Student: The target is the minor capsid protein from Coriobacteriia.

Target sequence: MTPPIPRRLLTSTAVVQVPAKGSLGGVYAEPVELRRVAFERAQEVRQTGYQLADGPSGTMYVDAVATEGAFRVPVGSLVSVDGSVPVAVTRCEELRCGGQVHHWEVELG

Starting minibinder: QSELEKYAKKNNMIAVQIDDDGEYDYYLLHDKDTDKYYLGKEDKKGNFKLIKLKDSQILQAIRQMYRYLARQ

Computed backbone of the complex, before any changes:
């Protein structure tokens, strides 16, 4: 048994657009909503006023039990967290406990 | 079973090892009665201390826990 993600940290809603099967790119399925996700913004490195690559990045946590609408979000999907500019999924890592999915860590940007 | 793990069991806490650096074993603890989370740090002699985690630290600790478990 492992400590859960506390529900008080699952404060965000994400709108996810999965790439349409068989498309040449740029075509997405109907948007779906994930309610009760956590989002941890990647710390942006800014040194003496210089900017690195454009766009926000971070990790979205999708709890297999507590997130309404939870599913494995494919790489290449677009995700908008709390109304943000949509960002591409670059990785989706599945974390298991006892043969069951506990949560997914969805890397954005 | 470590001394920290024995303490956790006695006190209705879940304790899971999340890291080690050769000198200390590090644990995530969840007190089921208070819903508080702690980082546990135990030396090779079984001496340990608990540091209460702020909410801003809990996700990283949980992430570290699953990364550590995946390596086992």
């Amino acid at each position: 048994m492992t400590p859960p993600i506390p529900r008080r940290l699952l404060t965000s809603t994400a709108v996810v657009q999965v790439p349409a099967k068989g498309s040449l790119g740029g075509v997405y399925a109907e948007p779906v909503e994930l309610r009760r996700v956590a989002f941890e913004r990647a710390q942006e490195v800014r040194q003496t006023g210089y900017q690195l690559a454009d766009g926000p990045s971070g990790t979205m946590y999708v709890d297999a039990v507590a997130t309404e609408g939870a599913f494995r979000v494919p790489v290449g999907s677009l995700v908008s967290v709390d109304g943000s500019v949509p960002v591409a999924v670059t990785r989706c890592e599945e974390l298991r406990c006892g043969g069951q999915v506990h949560h997914w860590e969805v890397e954005l940007g | 079973q470590s001394e920290l793990e024995k303490y956790a069991k006695k006190n209705n806490m879940i304790a899971v090892q999340i890291d080690d650096d050769g000198e200390y074993d590090y644990y995530l603890l969840h007190d089921k009665d208070t819903d508080k989370y702690y980082l546990g740090k135990e030396d090779k002699k079984g001496n340990f201390k608990l540091i209460k985690l702020k909410d801003s630290q809990i996700l990283q600790a949980i992430r570290q826990m699953y990364r550590y478990l995946a390596r086992q």

All structures and binding outcomes here are predictions, with no experimental measurements behind them.

The first trial is Asp35Asn + Asp55Leu. Both binder aspartates form salt bridges with target Arg8, and Asp55 also rests against Arg8 and Leu9. What happens?

Tutor: The pair is predicted to impair binding, and the variant has no reliable placement on the target. Removing the negative charges around Arg8 is the likely cause, though the two mutations cannot be separated. The starting design remains the parent, the design on which the next mutations are made.

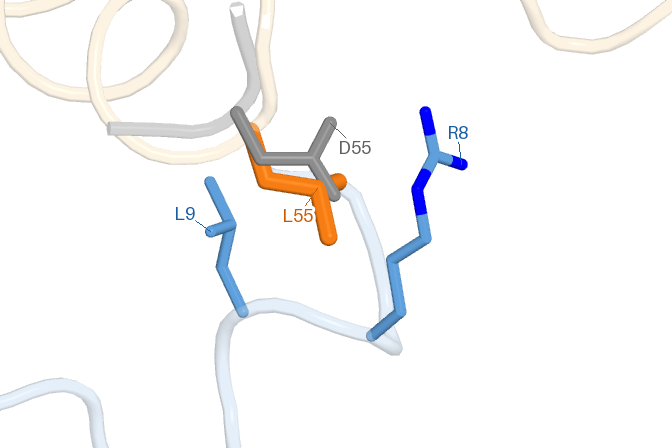
Asp55Leu beside target Arg8 and Leu9, with the old side chain gray, the new one orange and target residues blue. Here and below, any dashes link polar atoms that lie close in one sampled model; some don't hold up in repeat predictions, and the text doesn't count them.

Student: What about Leu28Gly + Ile62Thr? Leu28, on the binder's second strand, touches target Pro3, while Ile62, on its second helix, touches target Ile5.

Tutor: This variant underperforms in silico, with no dependable pose. Both mutations take away nonpolar surface, which probably leaves the target's N-terminal segment less to rest on.

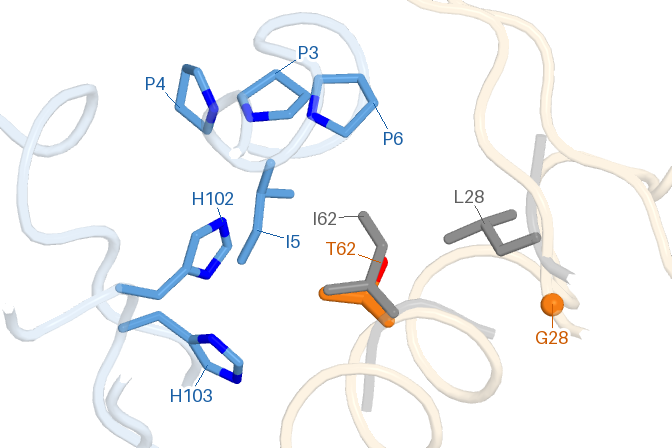
Leu28Gly + Ile62Thr with target Pro3, Pro4, Ile5, Pro6, His102 and His103.

Student: And Ile62Tyr alone, at that same contact with target Ile5?

Tutor: It is predicted to be deleterious. The complex is too uncertain to read contacts from, but a large ring with a hydroxyl may fit poorly where compact isoleucine sits.

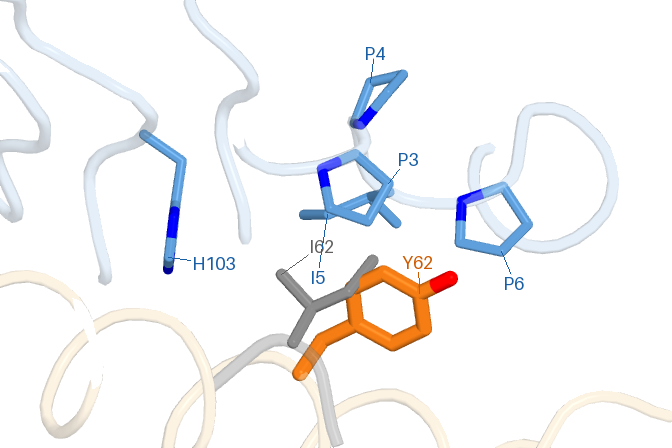
Ile62Tyr with target Pro3, Pro4, Ile5, Pro6 and His103.

Student: A helical turn away, binder Ile58 lies against target Pro6 and Leu9. How does Ile58Thr fare?

Tutor: It is inferior by the score, and no clear binding mode emerges. Threonine keeps the branched shape but is smaller and more polar, so this patch seems to prefer a fully hydrophobic partner.

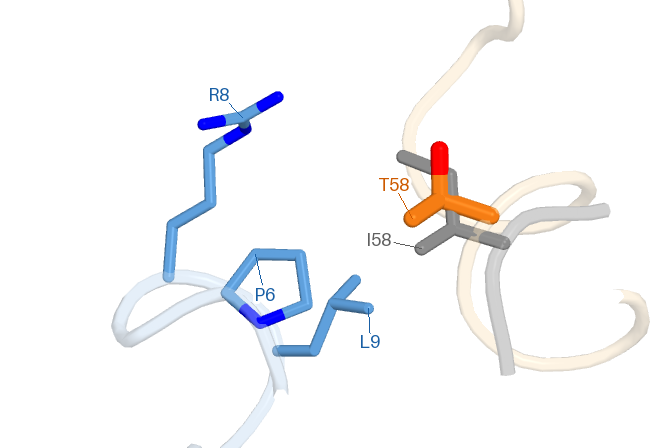
Ile58Thr near target Pro6, Arg8 and Leu9.

Student: Leu28Phe + Ile62Val changes the residues touching target Pro3 and Ile5, keeping both nonpolar. What is the result?

Tutor: Together they are predicted to diminish binding, leaving the pose unresolved. Shape apparently matters as well as hydrophobicity: phenylalanine could crowd Pro3, or valine could fall short of Ile5.

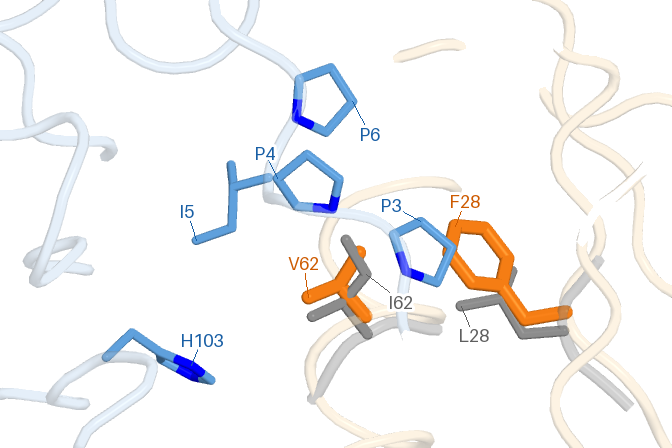
Leu28Phe + Ile62Val with target Pro3, Pro4, Ile5, Pro6 and His103.

Student: Next is Ile58Tyr + Leu59Trp. Ile58 meets target Pro6 and Leu9, and its neighbor Leu59 sits among target Ile5, Leu9, Ala38 and Tyr61.

Tutor: The combination underperforms the parent in silico and cannot be placed with confidence. Two bulky aromatics may overfill a space suited to aliphatic side chains, although either could be responsible.

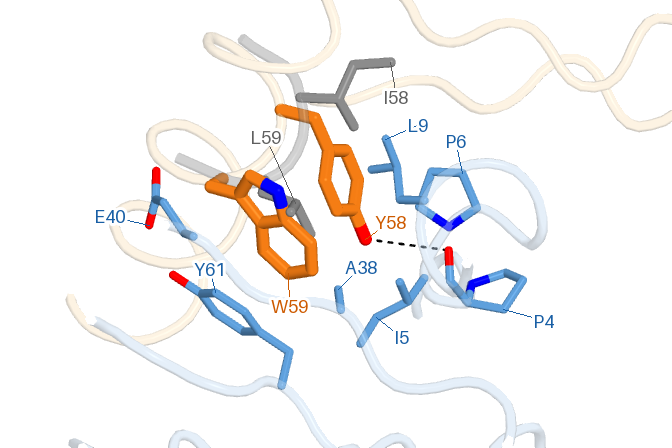
Ile58Tyr + Leu59Trp among target Pro4, Ile5, Pro6, Leu9, Ala38, Glu40 and Tyr61.

Student: What of Leu28Phe + Gln60Arg? Leu28 contacts target Pro3, and Gln60, on the second helix, touches and hydrogen-bonds to target Glu40.

Tutor: They are predicted to impair binding. Arginine might be expected to pair with Glu40, but there is no trustworthy pose to show it. Leu28Phe has now appeared in two unfavorable pairs, which makes it suspect without isolating its effect.

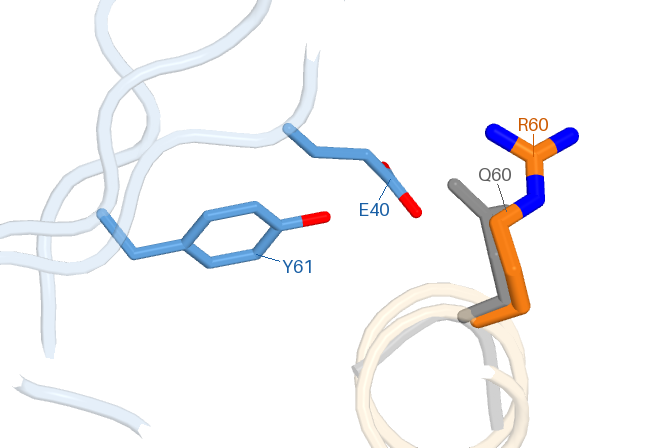
Gln60Arg, laid onto the parent's pose, near target Glu40 and Tyr61.

Student: Tyr37, on the binder's third strand, touches target Pro3 and Pro6 and hydrogen-bonds to the backbone of Pro4. What does Tyr37Leu do?

Tutor: It is predicted to be neutral, and the parent keeps tyrosine. Leucine retains only the Pro6 contact, and elsewhere binder Arg63 loses a salt bridge with target Glu107. The tyrosine's hydrogen bond thus appears dispensable in this parent, perhaps because nonpolar contact with Pro6 is enough.

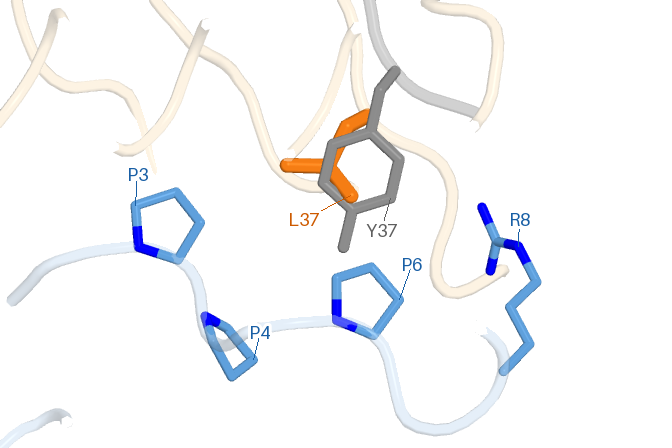
Tyr37Leu with target Pro3, Pro4, Pro6 and Arg8.

Student: Then comes Asp55Ile + Arg67Asp. Asp55 pairs with target Arg8 and touches Leu9. Arg67, farther along the same helix, forms salt bridges with target Glu93 and Glu105 but lies near the like-charged Arg91.

Tutor: By the score this variant is inferior, and its position on the target is uncertain. Losing the acid beside Arg8 is a plausible cause, as in the first trial, but this pair cannot tell us what the charge reversal contributes.

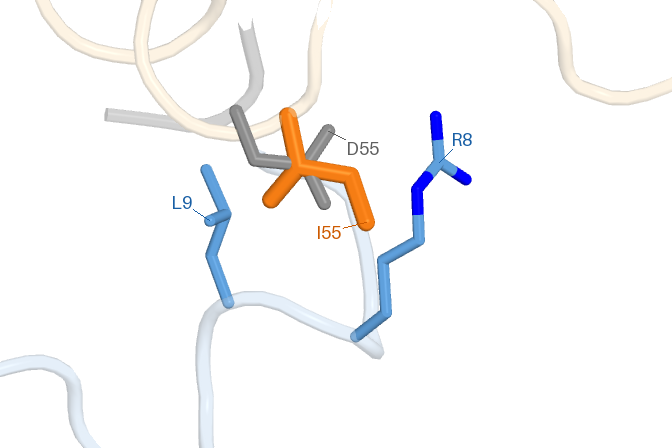
Asp55Ile beside target Arg8 and Leu9.

Student: Binder Tyr66, also on the second helix, hydrogen-bonds to target Thr2 and His102 and leans on Leu95, His102 and His103. How about Tyr66Phe?

Tutor: It is predicted to boost binding greatly, and this variant becomes the parent. Phenylalanine keeps the ring's contacts and adds target Arg96. The tyrosine's hydrogen bonds disappear, as do the hydrogen bond from binder Gln60 to target Glu40 and the salt bridge from binder Arg63 to target Glu107. Burying a hydroxyl may cost more here than its hydrogen bonds repay, and the plain ring may settle more comfortably.

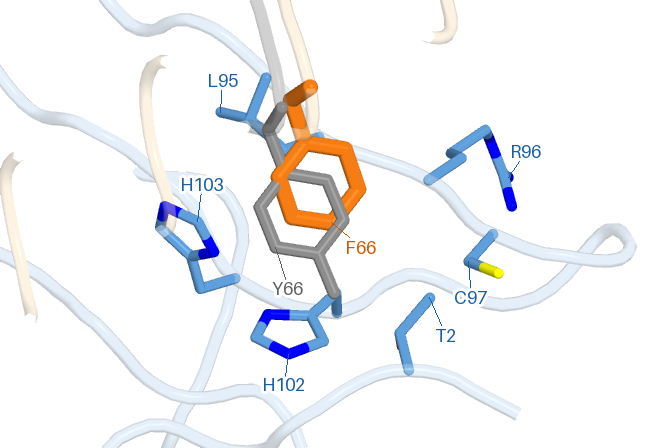
Tyr66Phe with target Thr2, Leu95, Arg96, Cys97, His102 and His103.

Student: On that parent comes Ala15Ser + Arg67Asp. Ala15, on the first strand, has no lasting contact with the target, and now neither does Arg67.

Tutor: The pair is predicted to be beneficial, and both mutations carry forward. Neither new residue touches the target consistently, but binder Arg63 gains a salt bridge with target Glu93. Removing a nearby positive charge might free Glu93 for Arg63, though the contacts do not establish which mutation helps.

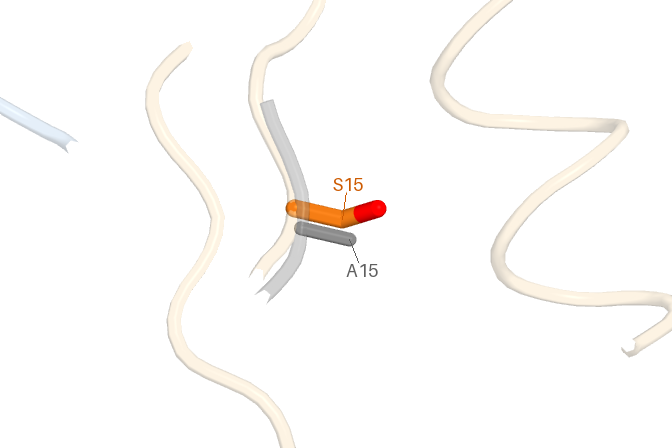
Ala15Ser, with no target residue close enough to be drawn.

Student: What about Ile14Val + Ile62Trp? Ile14, on the first strand, covers target Met1, Thr2 and Pro3, and Ile62 still meets target Ile5.

Tutor: This variant underperforms badly in silico, with no credible pose. Valine may offer the target's terminus too little surface, or tryptophan may be too large beside Ile5.

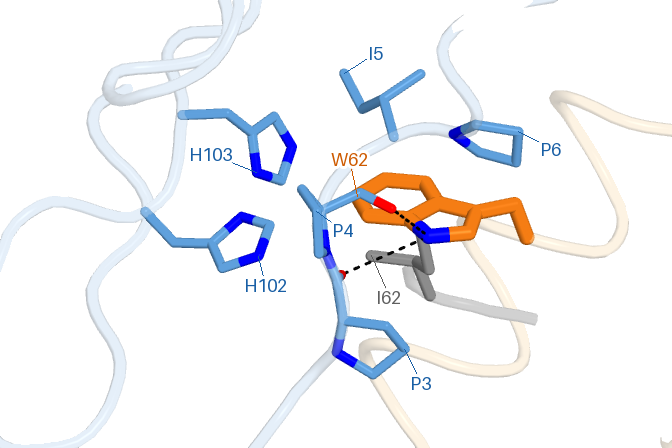
Ile62Trp with target Pro3, Pro4, Ile5, Pro6, His102 and His103.

Student: Leu28Glu + Arg63Ala replaces the leucine against target Pro3 and the helical arginine that bridges to target Glu93 and Glu105. How does it compare?

Tutor: It is predicted to be strongly deleterious, and the binding mode becomes unclear. Glutamate puts a charge where a nonpolar proline ring rests, while alanine cannot make the salt bridges. Either or both could explain the drop.

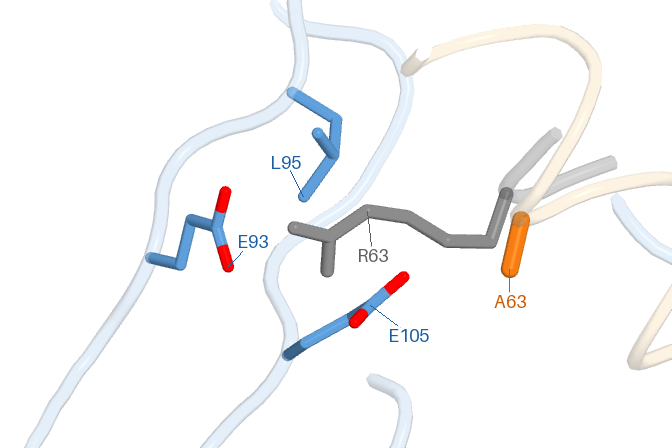
Arg63Ala near target Glu93, Leu95 and Glu105.

Student: And Ile62Trp by itself, changing only that partner of target Ile5?

Tutor: It is far inferior by the score, again without a reliable pose. Tryptophan is therefore enough for a large predicted loss without Ile14Val. Taken with Ile62Tyr, this suggests there is little room for an aromatic ring.

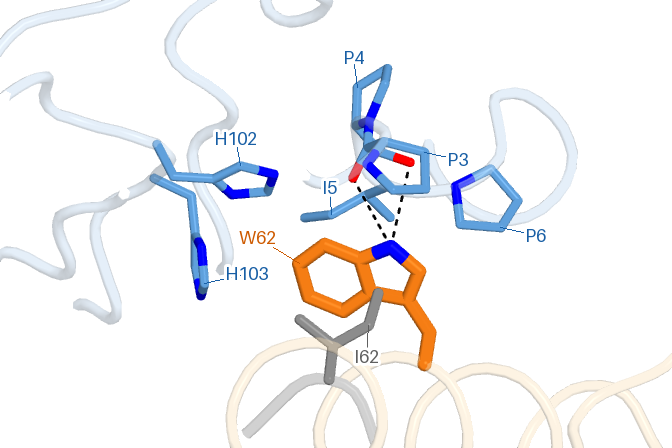
Ile62Trp amid target Pro3, Pro4, Ile5, Pro6, His102 and His103.

Student: Phe66Tyr + Asp67Arg restores two starting residues. Phe66 currently contacts target Leu95, Arg96, His102 and His103, while Asp67 has no persistent partner on the target.

Tutor: The reversion is predicted to diminish binding sharply. Tyr66 recovers its hydrogen bonds to target Thr2 and His102 but loses Arg96. Arg67 pairs with target Glu93, and binder Arg63 loses that bridge. Given the earlier effect of Tyr66Phe alone, the returning hydroxyl probably accounts for much of the loss.

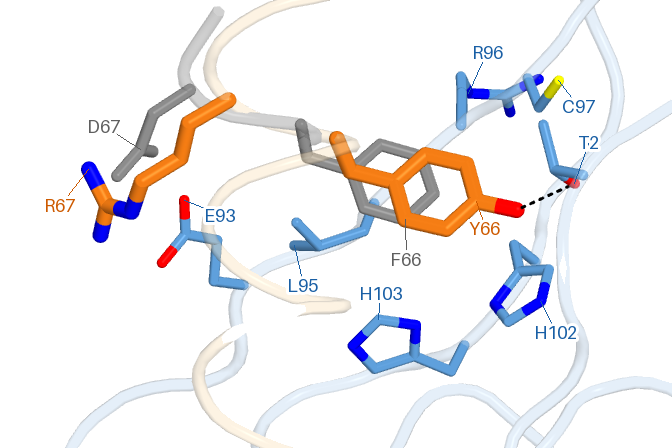
Phe66Tyr + Asp67Arg with target Thr2, Glu93, Leu95, Arg96, Cys97, His102 and His103.

Student: How does Ile14Trp + Leu59Met do? Ile14 lies along target Met1, Thr2 and Pro3, and Leu59 now touches target Ile5, Leu9, Glu40 and Tyr61.

Tutor: It is predicted to impair binding severely. Trp14 loses Met1, Met59 keeps only Ile5 and Tyr61, and binder Val16 and Leu28 lose their hold on the target's N-terminal segment. Binder Arg63 gains a salt bridge to target Glu40 and a hydrogen bond to Tyr61, but these apparently cannot offset the lost packing.

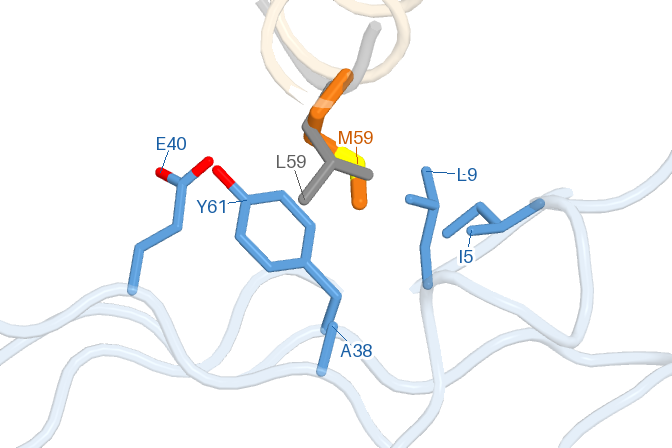
Leu59Met among target Ile5, Leu9, Ala38, Glu40 and Tyr61.

Student: What happens with His30Trp + Gln57Glu? His30, on the second strand, touches target Pro3 and Pro4, while Gln57, on the second helix, makes no regular target contact.

Tutor: This variant outperforms the parent in silico and replaces it. Trp30 keeps both prolines and also reaches target Met1, whereas Glu57 has no stable contact. The broader ring plausibly covers more of the nonpolar terminus, but a contribution from Glu57 cannot be excluded.

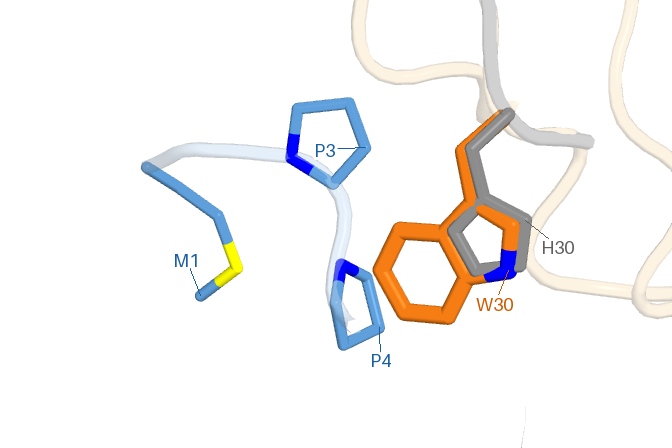
His30Trp with target Met1, Pro3 and Pro4.

Student: Which design is best overall?

Tutor: That one, carrying Ala15Ser + His30Trp + Gln57Glu + Tyr66Phe + Arg67Asp. It is far superior to the start by the score, and its interface is predicted with confidence.

Final sequence: QSELEKYAKKNNMISVQIDDDGEYDYYLLWDKDTDKYYLGKEDKKGNFKLIKLKDSEILQAIRQMFDYLARQ

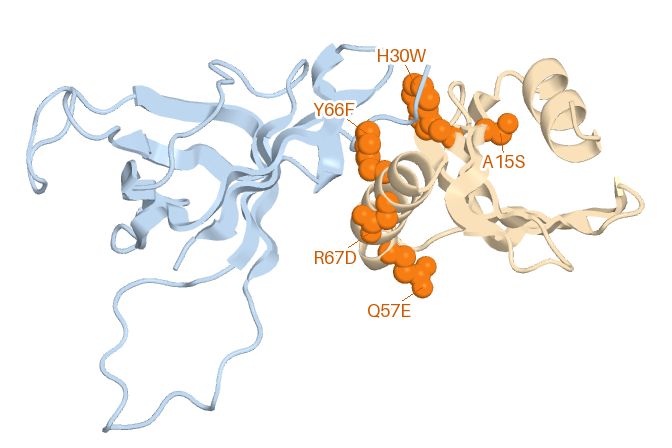
The final complex, with the target pale blue, the binder pale orange and side chains that differ from the start as orange spheres.

Student: So what does this target want from a binder?

Tutor: The predictions favor a closely fitted nonpolar surface along the target's N-terminal segment. Binder Ile14, Val16, Leu28, Trp30 and Met65 gather around target Pro3, while Ile58, Leu59 and Ile62 cover target Ile5, Pro6 and Leu9. Binder position 37 accepts tyrosine or leucine against Pro6. The clearest single gain comes from phenylalanine at 66, whose ring ends up against target Leu95, Arg96, Cys97, His102 and His103.

Around that core, the favored designs keep complementary charges: binder Asp35 and Asp55 for target Arg8, and binder Arg63 for target Glu93 and Glu105, although that evidence comes only from paired mutations. The predictions argue against a hydroxyl on the ring at 66, large aromatics at 62 and threonine at 58, and less directly against replacing Ile14, Leu28 or Leu59. They do not favor extra hydrogen bonds gained at the expense of nonpolar fit.